User: The target is a DUF4364 family protein from Clostridium: MFEIKDNNDVDFTQRPNPIPYNYRLSYKVSQICLILKLSVARGGVSMTKIQMLASALLSDKEAERLVDLTNGFSWNYLVRYDPTVIRALKYGLFDGLIIQQDNEKYRLSDKGKEFVRKIQNDKTLMIREKEFLNTYSQKLTENVINMLMVQWRYDDVNNK

The starting nanobody, numbered sequentially, is: EVQLVESGGGLVQPGGSLRLSCTTSTSTFTPIFEGWYRQAPGKQRELVASIINGRFPAYADSMKGRFTISRDNARNTVFLEMNNLTTEDTAVYYCNARLQTSSGPVLQYWGQGTQVTVSS

Backbone model:
């Protein structure tokens, strides 16, 4: 098994060591690129959508929270702008994997599409992320996001 | 203006079945969210079942296997099939729709409610 690093290195050795900062960032960049590939709508992917999906990918519990919110079984949930996601986006922009459009939404560059294609073609990589995004992204359309943003604002004001 | 009209409530014995209907007055838009809520006396209103963009049903855990939400797009009508009813299902059932009729905000609409009573 090998792992992807932000400097394009392939790690052929798995060891029980603390995960280096740049290795965690490389994983987060890969996750963001996968989000951009599998949840893209016409006109790109918004920061809000990236943050929602990245949060859901943190754990099964976080994924269930977002699903419950979308299906109406939860309320009183705020989209928090995670600095780690923002840092990974900036890194992806600098590396030329990610493009920010004039409308401030994000998409993959050709380099980014090729990078993600390698991840998608390897059936052993990021299996949970691929499964969740392929299943859930059909539900998280622009109109659903707009509905959730109105609901969150209303619930935040009227519920403590 | 959007109006929701519920029907199908009534009195039923335990173990029985009912089918609730909710028709949306506008045929121009598919709601983003449609839901069936219920409120029993002295309890908070709770979501029983929902359907997203007319395509993706979901259920409260306690209702799984007994209740089915579905949609007839031609009639702009959402249904709740309720099977194996118990006295704990006694409540007023409300339909809810959330939709955007133009470039304006997403708005929420409620029906007047239909009483379901499960009693011998």
């Amino acid at each position: 098994m090998f792992e992807i690093k932000d400097n394009n290195d392939v790690d052929f050795t798995q060891r029980p060591n603390p995960i280096p900062y740049n290795y965690r960032l490389s994983y987060k960049v890969s996750q963001i690129c996968l989000i951009l590939k599998l949840s893209v709508a016409r006109g790109g992917v918004s920061m809000t959508k990236i943050q929602m999906l990245a949060s859901a990918l943190l754990s099964d519990k976080e994924a269930e929270r977002l699903v419950d919110l979308t299906n109406g079984f939860s309320w009183n949930y705020l989209v928090r702008y995670d600095p780690t996601v923002i840092r990974a986006l900036k890194y992806g922009l600098f590396d030329g994997l990610i493009i920010q459009q004039d409308n401030e939404k994000y998409r993959l560059s050709d380099k980014g599409k090729e990078f993600v294609r390698k991840i998608q073609n390897d059936k052993t990589l990021m299996i949970r992320e691929k499964e969740f995004l392929n299943t859930y992204s059909q539900k998280l359309t622009e109109n659903v996001i707009n509905m959730l943003m109105v609901q969150w604002r209303y619930d935040d004001v009227n519920n403590k | 203006e959007v109006q929701l009209v519920e029907s199908g409530g009534g009195l039923v014995q335990p173990g029985g079945s009912l089918r609730l209907s909710c028709t949306t007055s506008t045929s121009t838009f598919t709601p983003i969210f449609e839901g069936w809520y219920r409120q029993a006396p002295g309890k908070q209103r709770e979501l029983v079942a929902s359907i997203i963009n007319g395509r993706f049903p979901a259920y409260a855990d306690s209702m799984k296997g007994r209740f089915t939400i579905s949609r007839d797009n031609a009639r702009n009508t959402v249904f709740l099939e309720m099977n194996n009813l118990t006295t704990e299902d006694t409540a007023v059932y409300y339909c809810n729709a959330r939709l955007q009729t133009s470039s304006g905000p997403v708005l929420q609409y409620w029906g007047q409610g239909t009483q379901v009573t499960v009693s011998s």

All structures and binding effects here are computed, and none has been checked by experiment.

What does p.Asn53Thr do in the binder's CDR2, where Asn53 hydrogen-bonds to target Thr141 and Asn143?

Expert: Predicted affinity is lower. Threonine makes neither bond and only grazes target Val144, probably because its short, branched side chain cannot reach those partners.

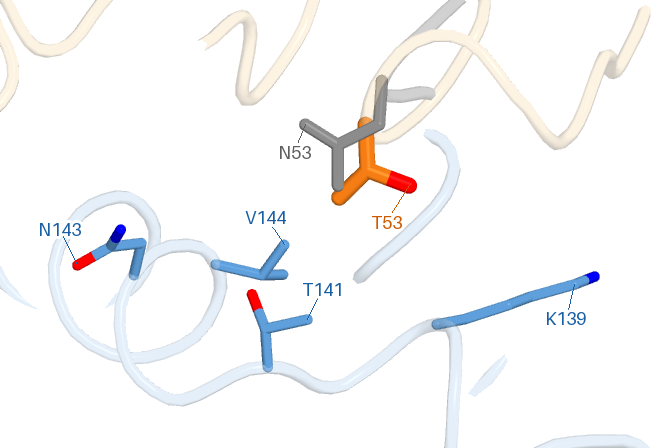
The p.Asn53Thr swap near target Thr141, Asn143 and Val144, with the old side chain gray, the new one orange and target residues blue. Throughout, dashed lines are the polar contacts of just the one model drawn; the description keeps to bonds found in a majority of the models.

User: What about p.Phe33Val with p.Asn53Asp? Phe33, in CDR1, rests against target Gly72 and Met147.

Expert: The pair is predicted to be very damaging, and no reliable binding pose emerges. Losing the ring's broad surface or adding a charge could be responsible.

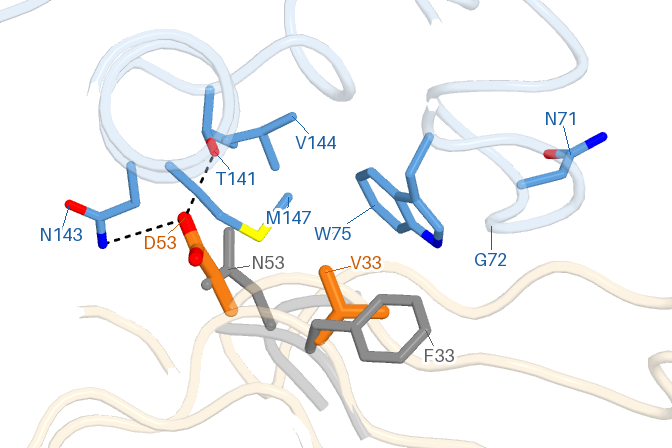
The p.Phe33Val and p.Asn53Asp swaps with target Gly72, Thr141, Asn143 and Met147.

User: And p.Ile32Pro with p.Val106Ile? Ile32 in CDR1 contacts target Asn143, Val144 and Met147, while Val106 in CDR3 contacts target Asn146 and Met147.

Expert: This is computed to be strongly unfavorable, with no trustworthy pose. Proline may distort CDR1, or isoleucine may crowd the target helix; the two effects cannot be separated.

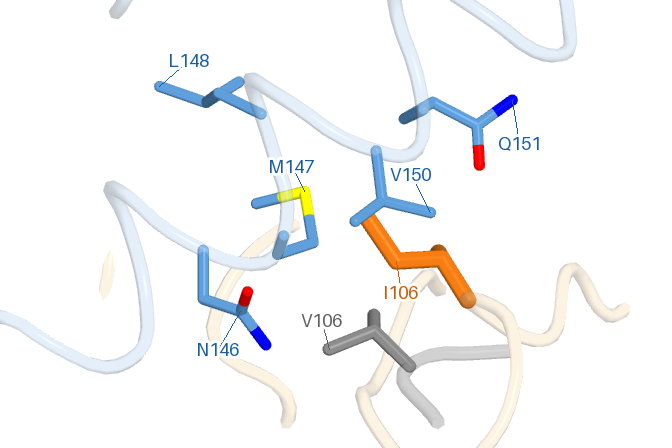
The p.Val106Ile swap beside target Asn146, Met147 and Val150.

User: How does p.Asn53Asp fare alone, at the position bonded to target Thr141 and Asn143?

Expert: It lowers predicted affinity. Aspartate keeps both hydrogen bonds, but the binder shifts: Phe33 leaves target Met147 for Trp75, and Ala60 loses target Phe73. Since the two side chains have nearly the same shape, the neutral amide seems to suit this site better than a negative charge.

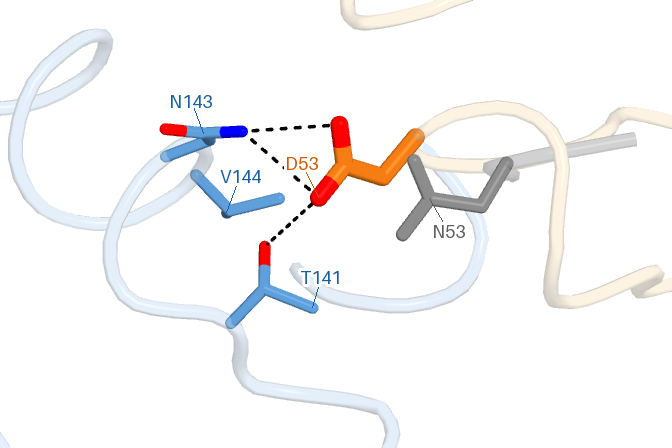
The p.Asn53Asp swap with target Thr141, Asn143 and Val144.

User: What about p.Thr28Ser with p.Tyr59Phe? Thr28 in CDR1 has no stable target contact, and Tyr59 in CDR2 just brushes target Phe73.

Expert: The variant is computed to be favorable and becomes the running best. Ser28 stays off the target, and Phe59 still only brushes Phe73. Elsewhere, binder Gln44 gains a hydrogen bond to target Tyr154, Arg45 meets target Asn158, and Gln108 meets target Trp152. The swapped residues' own contacts do not explain the gain.

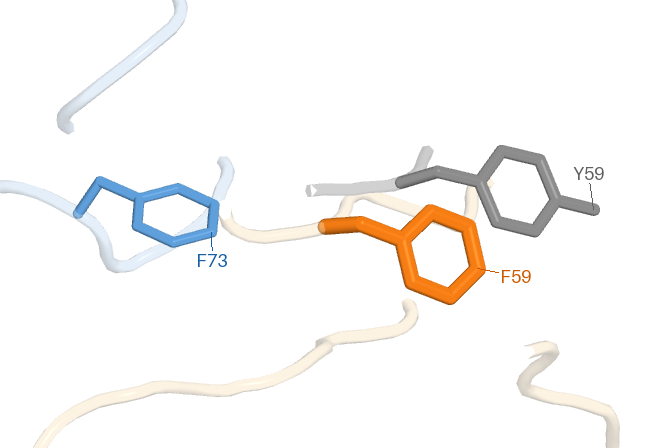
The p.Tyr59Phe swap next to target Phe73.

User: On that background, what do p.Ile52Leu and p.Asn53Glu do? Ile52 in CDR2 lies against target Thr70, and Asn53 has its two hydrogen bonds.

Expert: Predicted affinity is much lower. Leu52 contacts target Lys139 and Val144, and Glu53 keeps both bonds, but the binder's Gln44 bond and Arg45 contact with target Asn158 disappear. Charge at 53 is a plausible cause, given the aspartate result, though glutamate is not isolated here.

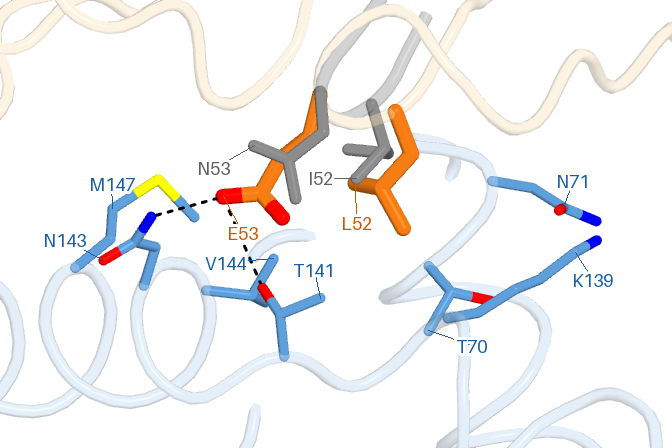
The p.Ile52Leu and p.Asn53Glu swaps with target Thr70, Lys139, Thr141, Asn143 and Val144.

User: And p.Phe56Tyr with p.Val106Ile? Phe56 in CDR2 sits against target Gln138 and Lys139, and Val106 against target Asn146 and Met147.

Expert: Together they are predicted to be highly damaging. The pose moves, Tyr56 holds no lasting contact, and Ile106 merely skims target Val150. Each swap adds just one heavy atom, so one of these sites may be sensitive to shape.

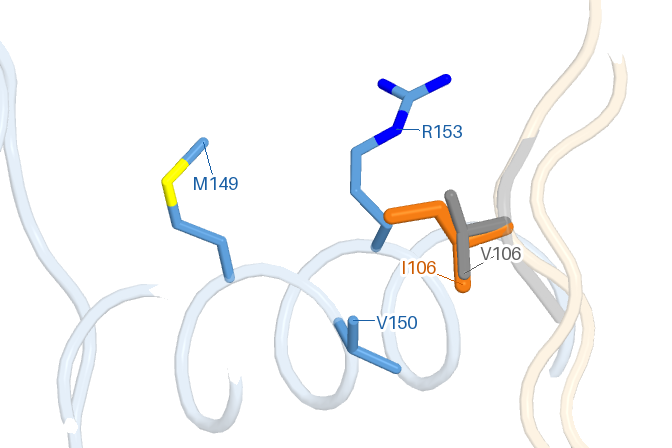
The p.Val106Ile swap near target Met149, Val150 and Arg153, with the old binder overlaid on the new pose.

User: What happens with p.Phe56Ser and p.Phe59Tyr? These replace the ring against target Gln138 and Lys139 and restore the tyrosine near target Phe73.

Expert: The result is computed to be very unfavorable, without a dependable pose. Serine probably offers too little surface to those long target side chains, although the reversal at 59 may contribute.

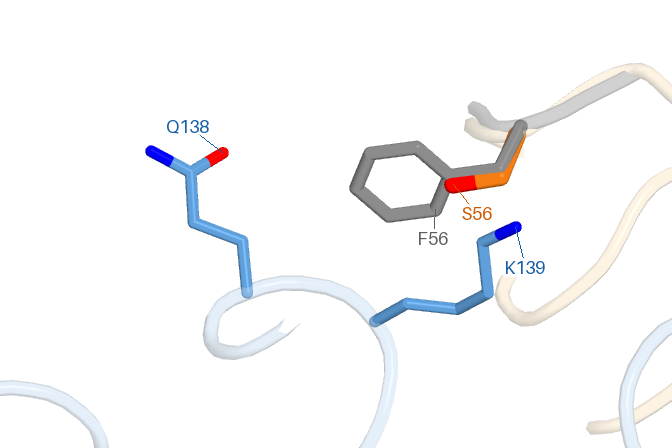
The p.Phe56Ser swap by target Gln138 and Lys139, with the variant overlaid on the earlier pose.

User: What about p.Leu107Phe with p.Gln108Met in CDR3? Leu107 grazes target Trp152, while Gln108 packs against it and hydrogen-bonds to the backbone of target Asp156.

Expert: Predicted affinity is lower. Neither new residue keeps a steady contact, and binder Asn53 loses target Thr141 while bonding to the target's Lys139 backbone. Methionine cannot make glutamine's hydrogen bond, and phenylalanine may disturb the loop, so either could matter.

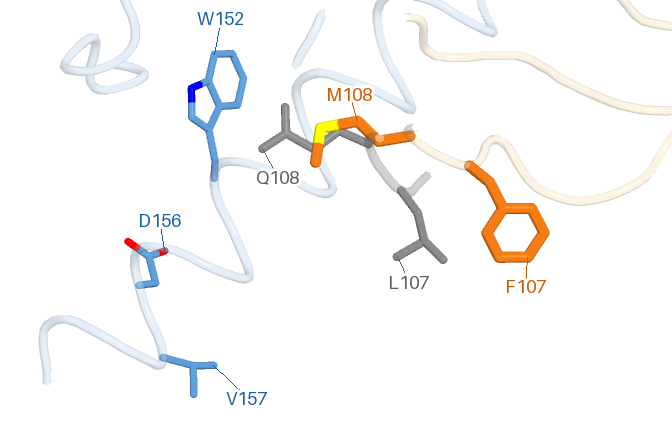
The p.Leu107Phe and p.Gln108Met swaps with target Trp152, Asp156 and Val157.

User: And p.Ile52Leu with p.Phe56Trp? Ile52 touches target Thr70, and Phe56 touches target Gln138 and Lys139.

Expert: This pair is predicted to be advantageous, making it the running best. Leu52 reaches target Lys139 and Val144, and Trp56 keeps the old ring's partners. Binder Tyr37 now bonds to the target's Gly72 backbone and packs against Trp75, though binder Arg45 loses contacts. Fuller nonpolar packing is a likely reason, but neither swap can claim it alone. Leucine's presence here also points toward Glu53 as the earlier problem.

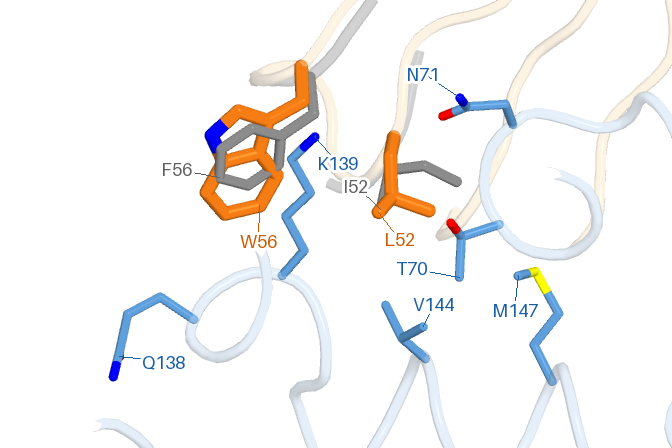
The p.Ile52Leu and p.Phe56Trp swaps with target Thr70, Gln138, Lys139 and Val144.

User: From there, what do p.Asn53Ala and p.Ala58Ser do? Asn53 bonds to target Thr141 and Asn143, and Ala58 in CDR2 contacts target Asn71.

Expert: They lower predicted affinity sharply. Ser58 adds a hydrogen bond to target Asn71, but Ala53 makes none and scarcely reaches target Val144. The new bond seemingly cannot repay the two lost.

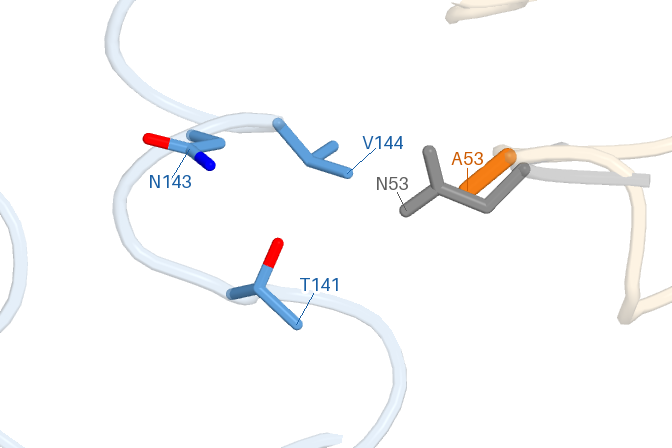
The p.Asn53Ala swap with target Thr141, Asn143 and Val144.

User: How about p.Asn53Asp with p.Val106Tyr? Asn53 has its usual partners, and Val106 now contacts target Asn146, Met147 and Trp152.

Expert: The combination is computed to be strongly unfavorable. The binder shifts, and Asp53 bonds only to target Thr141. Tyr106 keeps target Met147 and gains a backbone hydrogen bond with target Gln151, but loses valine's other partners. Its bulk may add to the cost already predicted for aspartate.

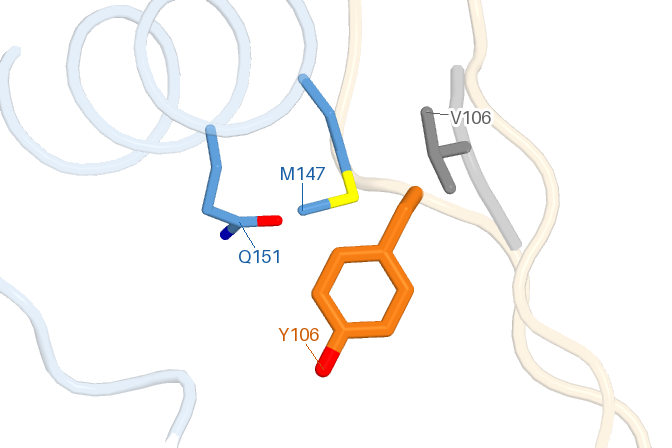
The p.Val106Tyr swap near target Met147 and Gln151, with the old binder overlaid on the new pose.

User: What does p.Gln108Met do by itself? In the running best, Gln108 lies against target Trp75 and Trp152.

Expert: Predicted affinity is higher, and this variant takes over as the running best. Met108 contacts both tryptophans, and binder Val106 picks up target Val150. A flexible, nonpolar side chain probably suits those rings better than an amide. The earlier variant containing Met108 also carried Phe107, and its background gave Gln108 a hydrogen bond to lose, which may explain the difference.

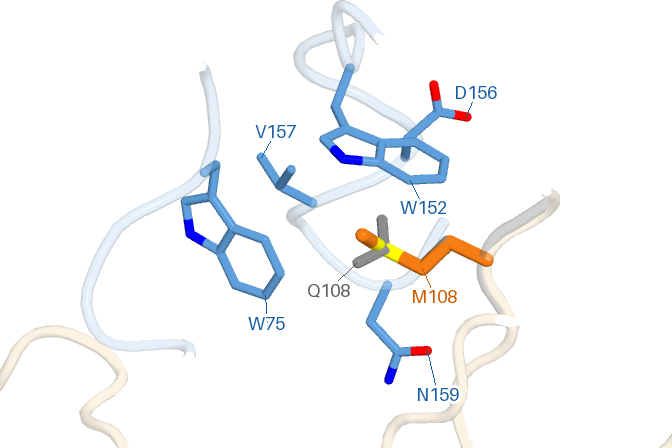
The p.Gln108Met swap with target Trp75, Trp152 and Asp156.

User: And p.Leu52Glu with p.Ala58Pro? Leu52 contacts target Thr70, Lys139 and Val144, and Ala58 contacts target Asn71.

Expert: These are predicted to be severely damaging, leaving no credible pose. Glutamate may bury a charge against target Val144, and proline may strain the binder's backbone.

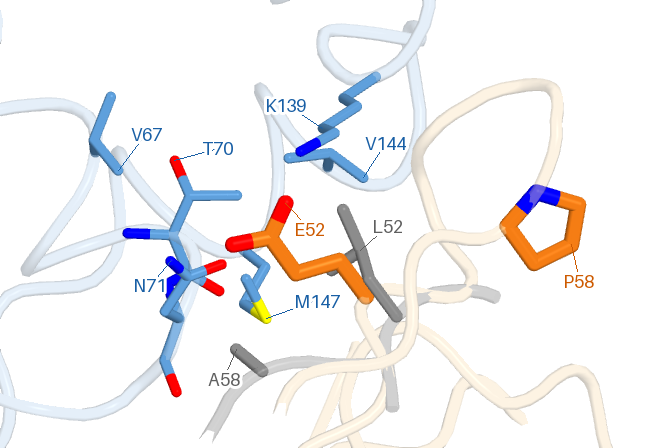
The p.Leu52Glu and p.Ala58Pro swaps near target Thr70, Asn71, Lys139 and Val144, with the variant overlaid on the earlier pose.

User: What about p.Leu52Phe with p.Phe59Tyr? Leu52 has those same three partners, and Phe59 lightly touches target Phe73.

Expert: Predicted affinity is far lower. Phe52 keeps all three, but Tyr59 has no stable contact and the pose changes, separating binder Ile32 from target Asn143 and Phe33 from target Met147. The larger ring at 52 may wedge the binder out of position, though Tyr59 could share the blame.

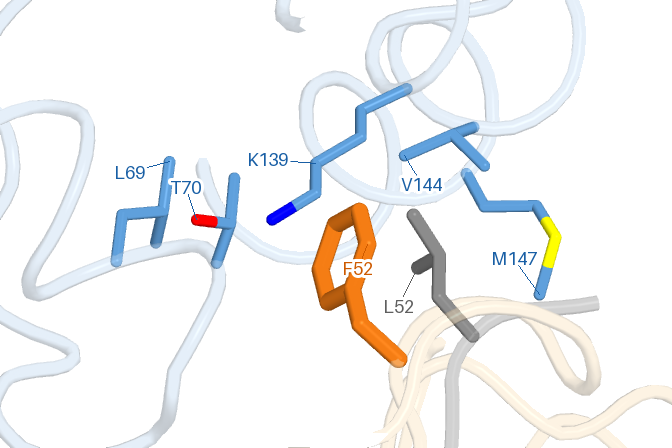
The p.Leu52Phe swap with target Thr70, Lys139, Val144 and Met147.

User: And p.Leu52Val with p.Met108Asn? Leu52 spans target Thr70, Lys139 and Val144, while Met108 touches both target tryptophans.

Expert: This is computed to be very unfavorable. Val52 no longer reaches target Val144, and Asn108 loses target Trp75, as do binder Tyr37 and Arg98. Both replacements are shorter and probably leave gaps.

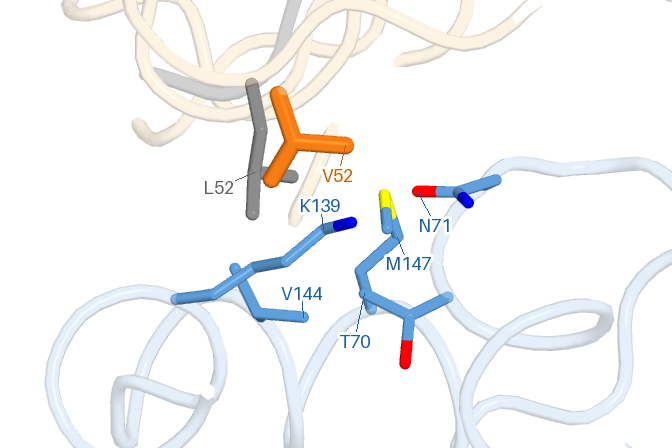
The p.Leu52Val swap with target Thr70, Lys139 and Val144.

User: What do p.Ile32Leu and p.Arg55Phe do? Ile32 contacts target Asn143, Val144 and Met147, and Arg55 in CDR2 has no regular partner.

Expert: They are predicted to be heavily damaging. Leu32 retains only target Met147, Phe55 finds no steady contact, and the binder shifts, breaking Asn53's bond to target Asn143. Isoleucine's branching may fit this helix better, but an indirect effect of Phe55 remains possible.

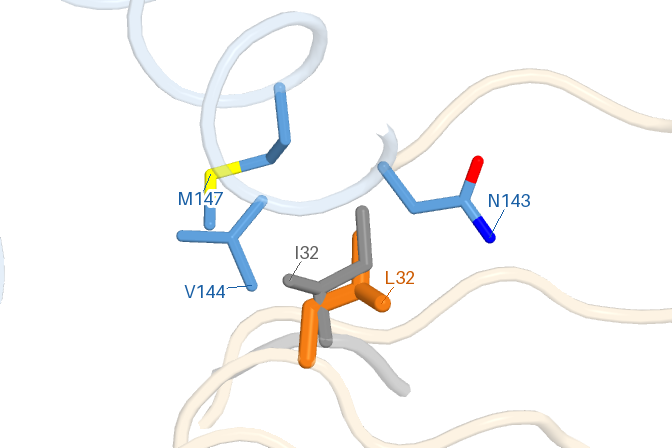
The p.Ile32Leu swap with target Asn143, Val144 and Met147.

User: Which design is best overall, and what does this target want?

Expert: The best carries p.Thr28Ser, p.Ile52Leu, p.Phe56Trp, p.Tyr59Phe and p.Gln108Met. Its modeled interface is confident, and its predicted affinity is much higher than the starting nanobody's.

Its sequence is: EVQLVESGGGLVQPGGSLRLSCTTSTSSFTPIFEGWYRQAPGKQRELVASILNGRWPAFADSMKGRFTISRDNARNTVFLEMNNLTTEDTAVYYCNARLQTSSGPVLMYWGQGTQVTVSS

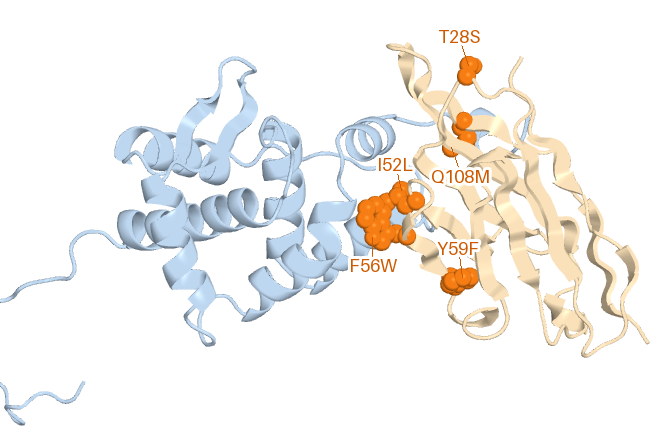
The final complex, with the target pale blue, the binder pale orange and side chains that differ from the start as orange spheres.

The predictions favor well-fitted nonpolar side chains around target Val144 and Met147: binder Ile32, Phe33, Leu52 and Val106. They also favor a large aromatic at 56 against target Lys139, methionine at 108 against target Trp75 and Trp152, and neutral asparagine at 53 bonding to target Thr141 and Asn143. The framework contributes too, with Tyr37, Leu47, Ala60 and Trp110 covering target Gly72, Phe73 and Trp75.

They disfavor threonine or negative charge at 53. With less certainty, because these swaps came in pairs, they argue against alanine at 53, proline at 32 or 58, smaller residues at 33, 56 or 108, extra bulk at 106, and a charged, smaller or larger residue in place of Leu52.